Side-chain replacements in a minibinder against an acyl carrier protein

The starting design was a 74-residue minibinder that lay against the strands and adjoining loops of its target, an acyl carrier protein from Eubacteriales. All structures and outcomes here came from computational prediction, and none was measured.

Starting design: QDIIIRPNNNGIIARFRRKDRDRVLVIFRSDDGTYSVITYRPKKGEVTYQQDFDDYDDALEKFFEIVEEIEAEQ

Target: MKEYEIIREIINLCPGNHTRDTFIEEAELPDDADLEAYVREKFKNEAELKIERIDREDGSVVFDVMTAAIHQRYTFSEF

Computed backbone of the complex, before any changes:
Amino acid sequence: MKEYEIIREIINLCPGNHTRDTFIEEAELPDDADLEAYVREKFKNEAELKIERIDREDGSVVFDVMTAAIHQRYTFSEF
Amino acid sequence: QDIIIRPNNNGIIARFRRKDRDRVLVIFRSDDGTYSVITYRPKKGEVTYQQDFDDYDDALEKFFEIVEEIEAEQ
Repeated sequence: MKEYEIIREIINLCPGNHTRDTFIEEAELPDDADLEAYVREKFKNEAELKIERIDREDGSVVFDVMTAAIHQRYTFSEF
Repeated sequence: QDIIIRPNNNGIIARFRRKDRDRVLVIFRSDDGTYSVITYRPKKGEVTYQQDFDDYDDALEKFFEIVEEIEAEQ
């Protein structure tokens, strides 16, 4: 099992606005967990869904999630 | 009680938790260069405090100020 801190940011595209709504949770997941599947389950009822994965050099994993109405970013950091 | 400090890259770069509390303190650096000092309750998934900084040293100063407040709690 691995322990993750998961930060979800709601991306605001308005010019001059840097503020993002930020949500944090902890999750304990199997060592071989499919992190993309974990994120995709949260959006299972969305008709249009694009997910882009970015692996960072520090070992964190980022998912950019685009739906028809909103852009959200999930960052998984293992602690 | 553990304090973890990582290199100043995007993501969680500082973390503190007092084991007997449902409260975690972090600094999160977003990709737009903003540092968020956040406390949250992991069992409830509730952010209880957030202040954003443009300067890493200011964020770190606030982080340690809150560490002292949490350590002083009975």

Binder Arg15 formed salt bridges with target Glu5 and Glu26, and binder Arg17 also paired with Glu26. Binder Tyr40 hydrogen-bonded to both glutamates and, like binder Ile38, rested on target Ile24. The binder's Ile12 and Phe28 met target Ile7, while its Asp31 paired with target Arg20 and Arg73.

Each mutant carried replacements in the binder and was compared with the template, the best design up to that point.

1. The first mutant changed aspartate 32 to isoleucine and valine 47 to isoleucine. Asp32 had only grazed target His18 and Arg20, as Val47 had target Thr22 and Ile24. The mutant ranked better and became the template. Ile32 now lay against target His18 and Arg20, and Ile47 against target Ile24, so fuller packing at either site may have helped.

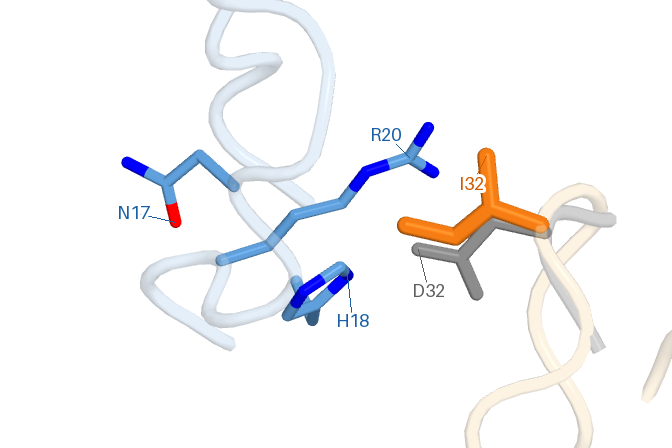
Aspartate 32 to isoleucine, with the old side chain in gray, the new one in orange, and target Asn17, His18 and Arg20 in blue. These views use one predicted model apiece and draw its polar contacts as dashes; the discussion ignores those that don't recur across predictions.

2. Asparagine 10 to glycine altered a loop residue whose backbone hydrogen-bonded to target Arg56. The replacement was predicted to be neutral and was not kept. Gly10 merely brushed target Arg56 and Asp58. Binder Phe28 gained contact with target Thr75, while binder Arg15 lost its packing on target Glu5 and its bridge to target Glu26. Gains and losses perhaps balanced.

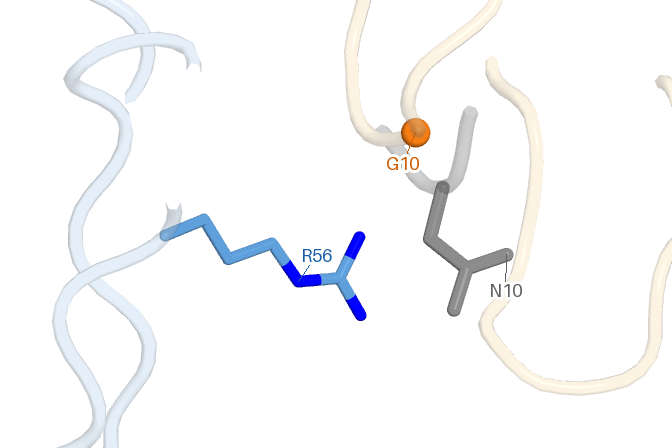
Asparagine 10 to glycine beside target Arg56.

3. Arginine 6 to tyrosine, arginine 15 to leucine and phenylalanine 28 to alanine came together. Arg6 had hydrogen-bonded to the backbone of target Glu78, Arg15 had engaged target Glu5, Glu26 and Phe79, and Phe28 had covered target Ile7 and Glu9. This mutant ranked far worse and was dropped. It could not be placed reliably on the target. Losing positive charge, aromatic bulk or both could have been responsible.

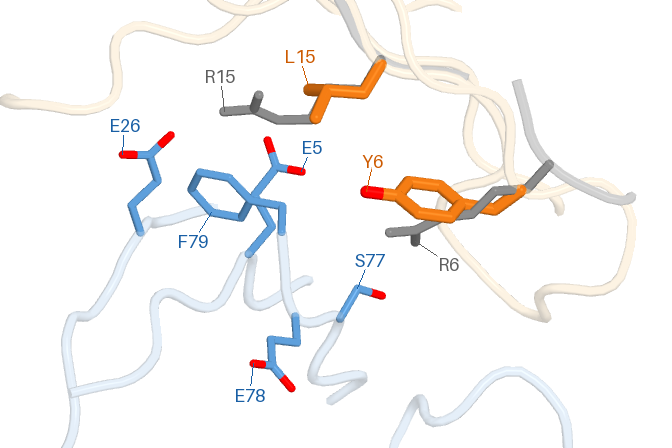
Arginine 6 to tyrosine and arginine 15 to leucine, overlaid on the template's pose near target Glu5, Glu26, Glu78 and Phe79.

4. This mutant combined isoleucine 32 to leucine, tyrosine 40 to phenylalanine and glycine 45 to serine. Ile32 had contacted target His18 and Arg20, Tyr40 had hydrogen-bonded to target Glu5 and Glu26, and Gly45 had skimmed target Ile24. The modelled interface improved, and all three were carried forward. Leu32 still met target Arg20, Phe40 packed against target Ile24 and Glu26 without hydrogen bonds, and Ser45 made only light contact. Binder Ile4 reached target Phe79, and binder Arg17 and Arg21 paired with target Glu3, though binder Arg15 lost target Glu26. No single replacement could be credited.

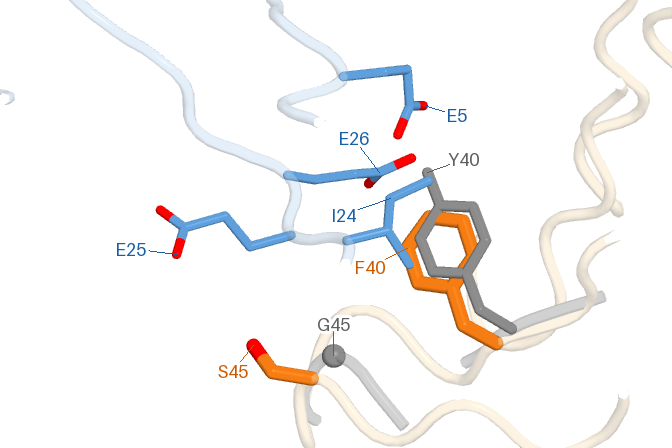
Tyrosine 40 to phenylalanine and glycine 45 to serine, with target Glu5, Ile24, Glu25 and Glu26.

5. Isoleucine 4 to threonine was paired with asparagine 9 to threonine. Ile4 had rested on target Phe79, whereas Asn9 had no lasting partner. The pair was predicted to be beneficial and entered the template. Thr4 kept the Phe79 contact, and Thr9 just reached target Asp58. The benefit may have been indirect: binder Arg15 took over from binder Arg21 at target Glu3, and binder Arg17 gained a bridge to target Glu26.

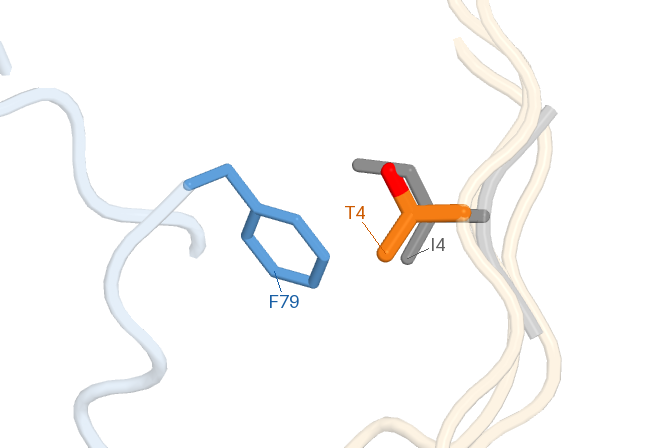
Isoleucine 4 to threonine next to target Phe79.

6. Isoleucine 12 to valine shortened a loop side chain lying among target Glu5, Ile7, Ser77 and Phe79. The change was predicted to boost binding and was kept. Val12 retained those neighbours and added a backbone hydrogen bond to Ser77, while binder Thr9 packed against target Asp58 and hydrogen-bonded to it. The smaller side chain probably let the loop settle closer.

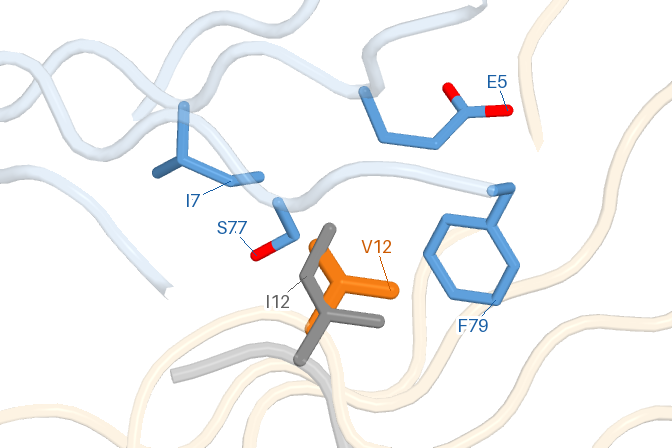
Isoleucine 12 to valine among target Glu5, Ile7, Ser77 and Phe79.

7. Next came valine 12 to glutamine with arginine 15 to asparagine. Val12 had sat among target Glu5, Ile7, Ser77 and Phe79, and Arg15 had bridged target Glu3 and Glu5. The mutant was expected to be a far weaker binder and was discarded. No dependable arrangement of the complex emerged. Glutamine may have suited the partly nonpolar site poorly, and asparagine could not supply arginine's charge or reach.

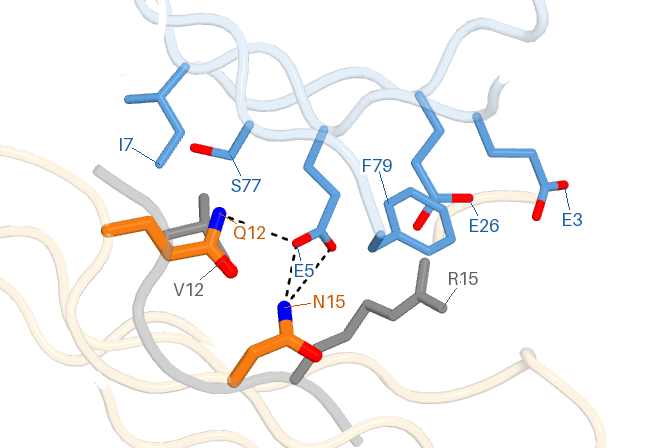
Valine 12 to glutamine and arginine 15 to asparagine, with target Glu3, Glu5, Ile7 and Phe79.

8. Phenylalanine 40 to tyrosine returned a hydroxyl to the ring lying on target Ile24 and Glu26. The modelled interface deteriorated sharply, so the template kept Phe40. Tyr40 hydrogen-bonded to target Glu5 and Glu26, but binder Thr9 lost its hold on target Asp58, and binder Val12 no longer packed on Glu5. In this background, accommodating the hydroxyl may have unsettled the loop carrying those binder residues.

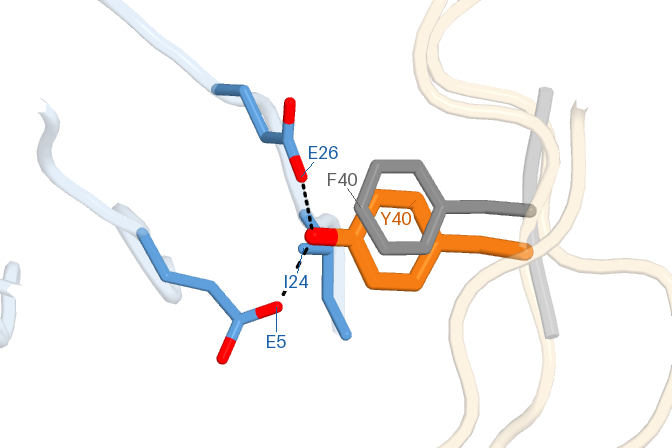
Phenylalanine 40 to tyrosine beside target Glu5, Ile24 and Glu26.

9. Arginine 29 to leucine changed a strand residue that had no persistent contact with the target. The mutant ranked worse and was set aside. Leu29 found no partner either, so the contacts did not explain the result.

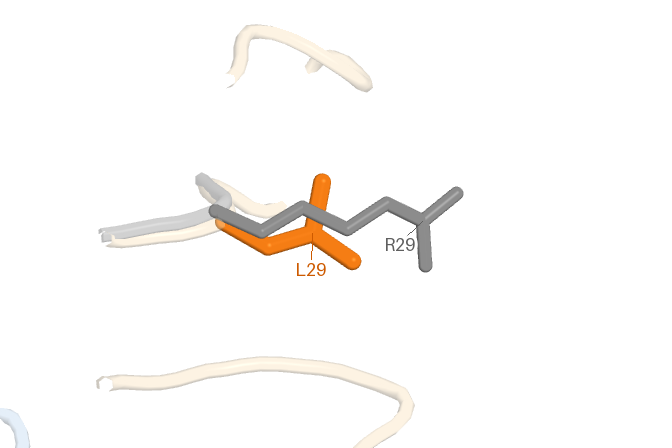
Arginine 29 to leucine, with no target residue near enough to draw.

10. Arginine 29 to leucine was then combined with aspartate 31 to leucine. Unlike Arg29, Asp31 had engaged the target, bridging its Arg20 and Arg73 while lying near the like charge of its Glu9. The combination was predicted to be strongly deleterious and was not adopted. Leu31 leaned on target Ile11 and Arg73, and binder Thr9 lost its hydrogen bond to target Asp58. Removing the salt bridges probably added to the cost of Leu29.

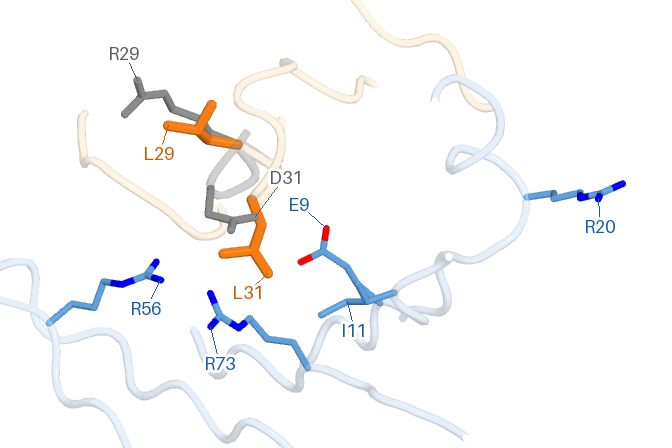
Aspartate 31 to leucine and arginine 29 to leucine, with target Glu9, Ile11, Arg20, Arg56 and Arg73.

11. Aspartate 31 to leucine, made alone, again replaced the partner of target Arg20 and Arg73. It was predicted to diminish binding, and Asp31 stayed. Leu31 touched target Arg56 and Arg73, while binder Leu32 came away from Arg20. Pairing with the arginines appeared to be worth more than relieving any repulsion from target Glu9.

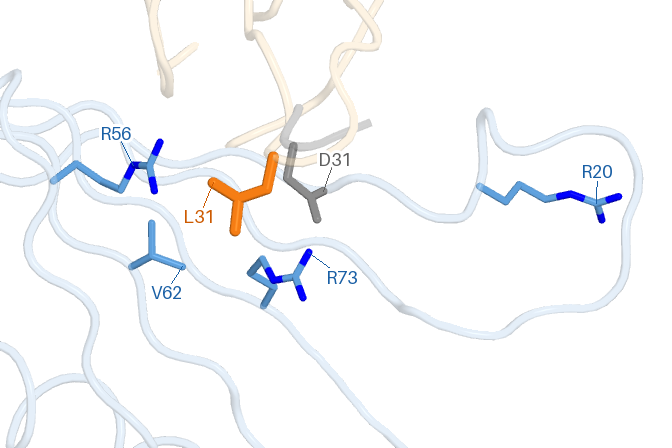
Aspartate 31 to leucine near target Arg20, Arg56, Val62 and Arg73.

12. Phenylalanine 28 to valine accompanied phenylalanine 40 to proline. Phe28 had spanned target Ile7, Glu9 and Thr75, and Phe40 had covered target Ile24 and Glu26. The mutant ranked far worse, leaving the template unchanged. Its position on the target was uncertain. Both aromatic rings were gone, and proline, which lacks a backbone amide hydrogen, may also have disrupted its strand.

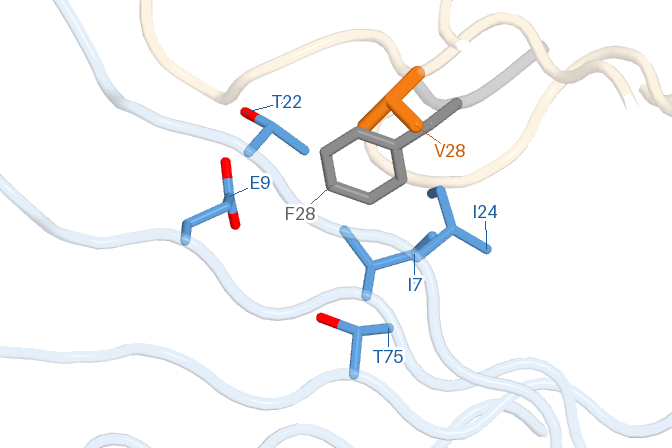
Phenylalanine 28 to valine, with target Ile7, Glu9, Thr22, Ile24 and Thr75.

13. This mutant joined valine 12 to alanine with leucine 32 to phenylalanine. Val12 had contacted target Glu5, Ile7, Ser77 and Phe79, and Leu32 target Arg20. A much weaker binder was expected, and neither replacement was kept. Phe32 lay against target His18 and Arg20. Ala12 preserved the backbone hydrogen bond to target Ser77 but packed only on target Phe79, suggesting that it was too small, although Phe32 may have shared the cost.

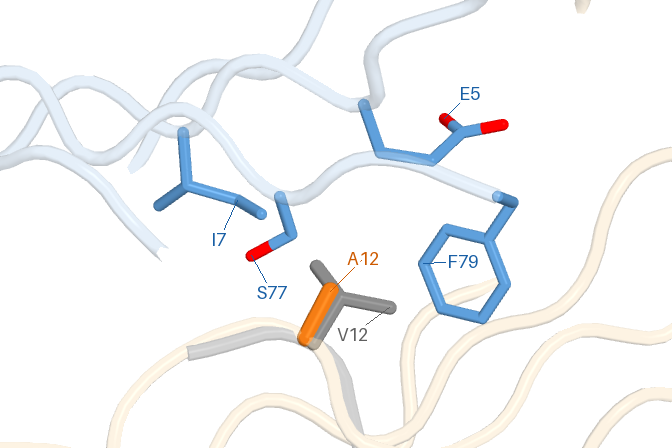
Valine 12 to alanine among target Glu5, Ile7, Ser77 and Phe79.

14. Valine 12 to arginine was tried with arginine 15 to glutamate. Both old residues had touched target Glu5 and Phe79, and Arg15 had also paired with target Glu3. The modelled interface deteriorated greatly, and the template stood. The prediction gave no trustworthy binding mode. Glu15 would probably have been repelled by the target's glutamates, and Arg12 may have been too bulky.

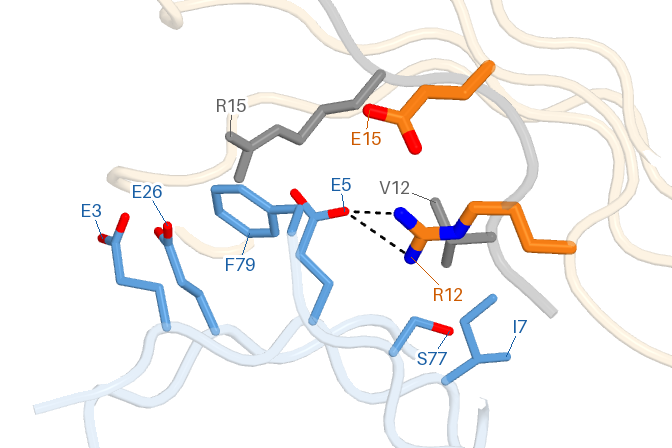
Valine 12 to arginine and arginine 15 to glutamate, with target Glu3, Glu5, Ile7 and Phe79.

15. Arginine 17 to tyrosine replaced a loop residue that bridged target Glu3 and Glu26. It was predicted to be strongly deleterious and was left out. Tyr17 made no lasting contact with the target. Binder Arg21 paired with Glu3 instead but evidently did not compensate, which pointed to a need for positive charge at position 17 itself.

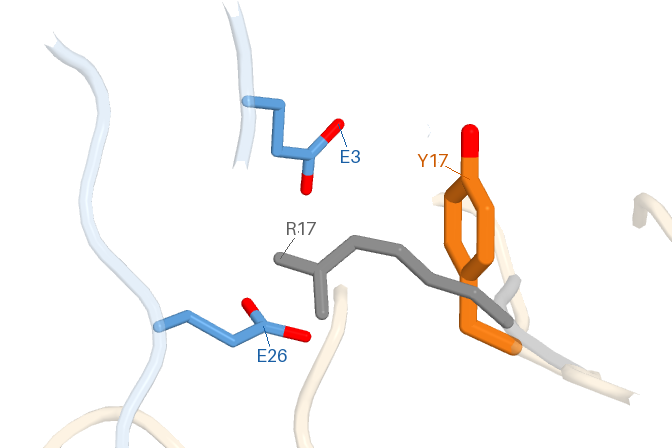
Arginine 17 to tyrosine near target Glu3 and Glu26.

16. Arginine 6 to valine came with isoleucine 47 to tyrosine. Arg6 had hydrogen-bonded to the backbone of target Glu78 and leaned on target Phe79, while Ile47 had met target Ile24. The mutant ranked far worse and was dropped. Neither new residue held on to the target, and binder Thr4 and Thr9 lost target Phe79 and Asp58, respectively. Valine may have been too short, tyrosine too large, or both.

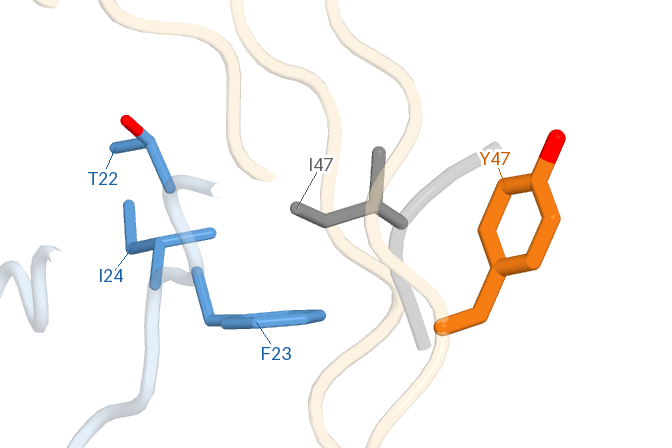
Isoleucine 47 to tyrosine, with target Thr22, Phe23 and Ile24.

17. Asparagine 10 to glycine was combined with phenylalanine 40 to tyrosine. In this template, Asn10 had made a backbone hydrogen bond to target Asp58, and Phe40 had rested on target Ile24 and Glu26. The mutant was expected to be a stronger binder and became the template. Tyr40 hydrogen-bonded to target Glu5 and packed against target Glu5, Ile24 and Glu25. Gly10 made only glancing contacts and binder Val12 lost target Ile7, but binder Thr9 kept Asp58 and gained a backbone hydrogen bond to target Arg56. Alone, Gly10 had been neutral in an earlier template and Tyr40 strongly deleterious in this one. Glycine's flexibility may have let the loop stay engaged while the hydroxyl was accommodated.

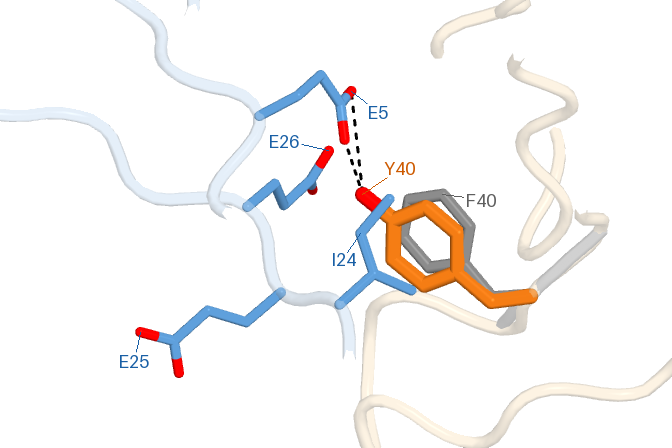
Phenylalanine 40 to tyrosine beside target Glu5, Ile24, Glu25 and Glu26.

Mutant 17 was the best design overall and ranked far better than the start, with a confidently predicted interface. It carried the new residues Thr4, Thr9, Gly10, Val12, Leu32, Ser45 and Ile47, while position 40 had returned to tyrosine.

Final design: QDITIRPNTGGVIARFRRKDRDRVLVIFRSDLGTYSVITYRPKKSEITYQQDFDDYDDALEKFFEIVEEIEAEQ

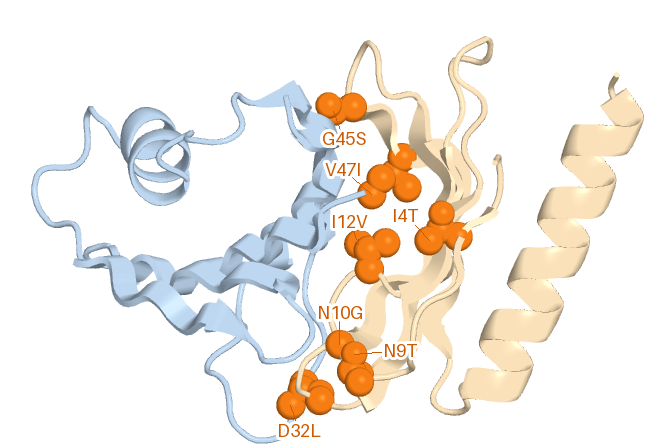
The whole final complex, with the target in pale blue, the binder in pale orange, and side chains that differ from the start as orange spheres.

The predictions favored a binder that matched this target's charges locally: arginines at binder positions 15 and 17 facing target Glu3, Glu5 and Glu26, and aspartate at 31 facing target Arg20 and Arg73. Single replacements supported Arg17 and Asp31, whereas Arg15 was only changed alongside other residues, as was binder Arg6, which reached target Glu78 and Phe79.

For packing, they favored a compact valine at binder position 12, whose backbone could bond to target Ser77. Less direct evidence supported threonine at 9 by target Asp58, an aromatic ring at 28 over target Ile7, and aliphatic side chains at 32 and 47 against target Arg20 and Ile24. Binder position 40 suited an aromatic ring on Ile24, with tyrosine outranking phenylalanine only when accompanied by Gly10.

The predictions argued against removing or reversing the paired charges, and against leucine at binder position 29 despite its lack of contacts. Tiny or long polar residues at 12, small ones at 28, proline at 40 and tyrosine at 47 also looked best avoided, though each was tried only in combination.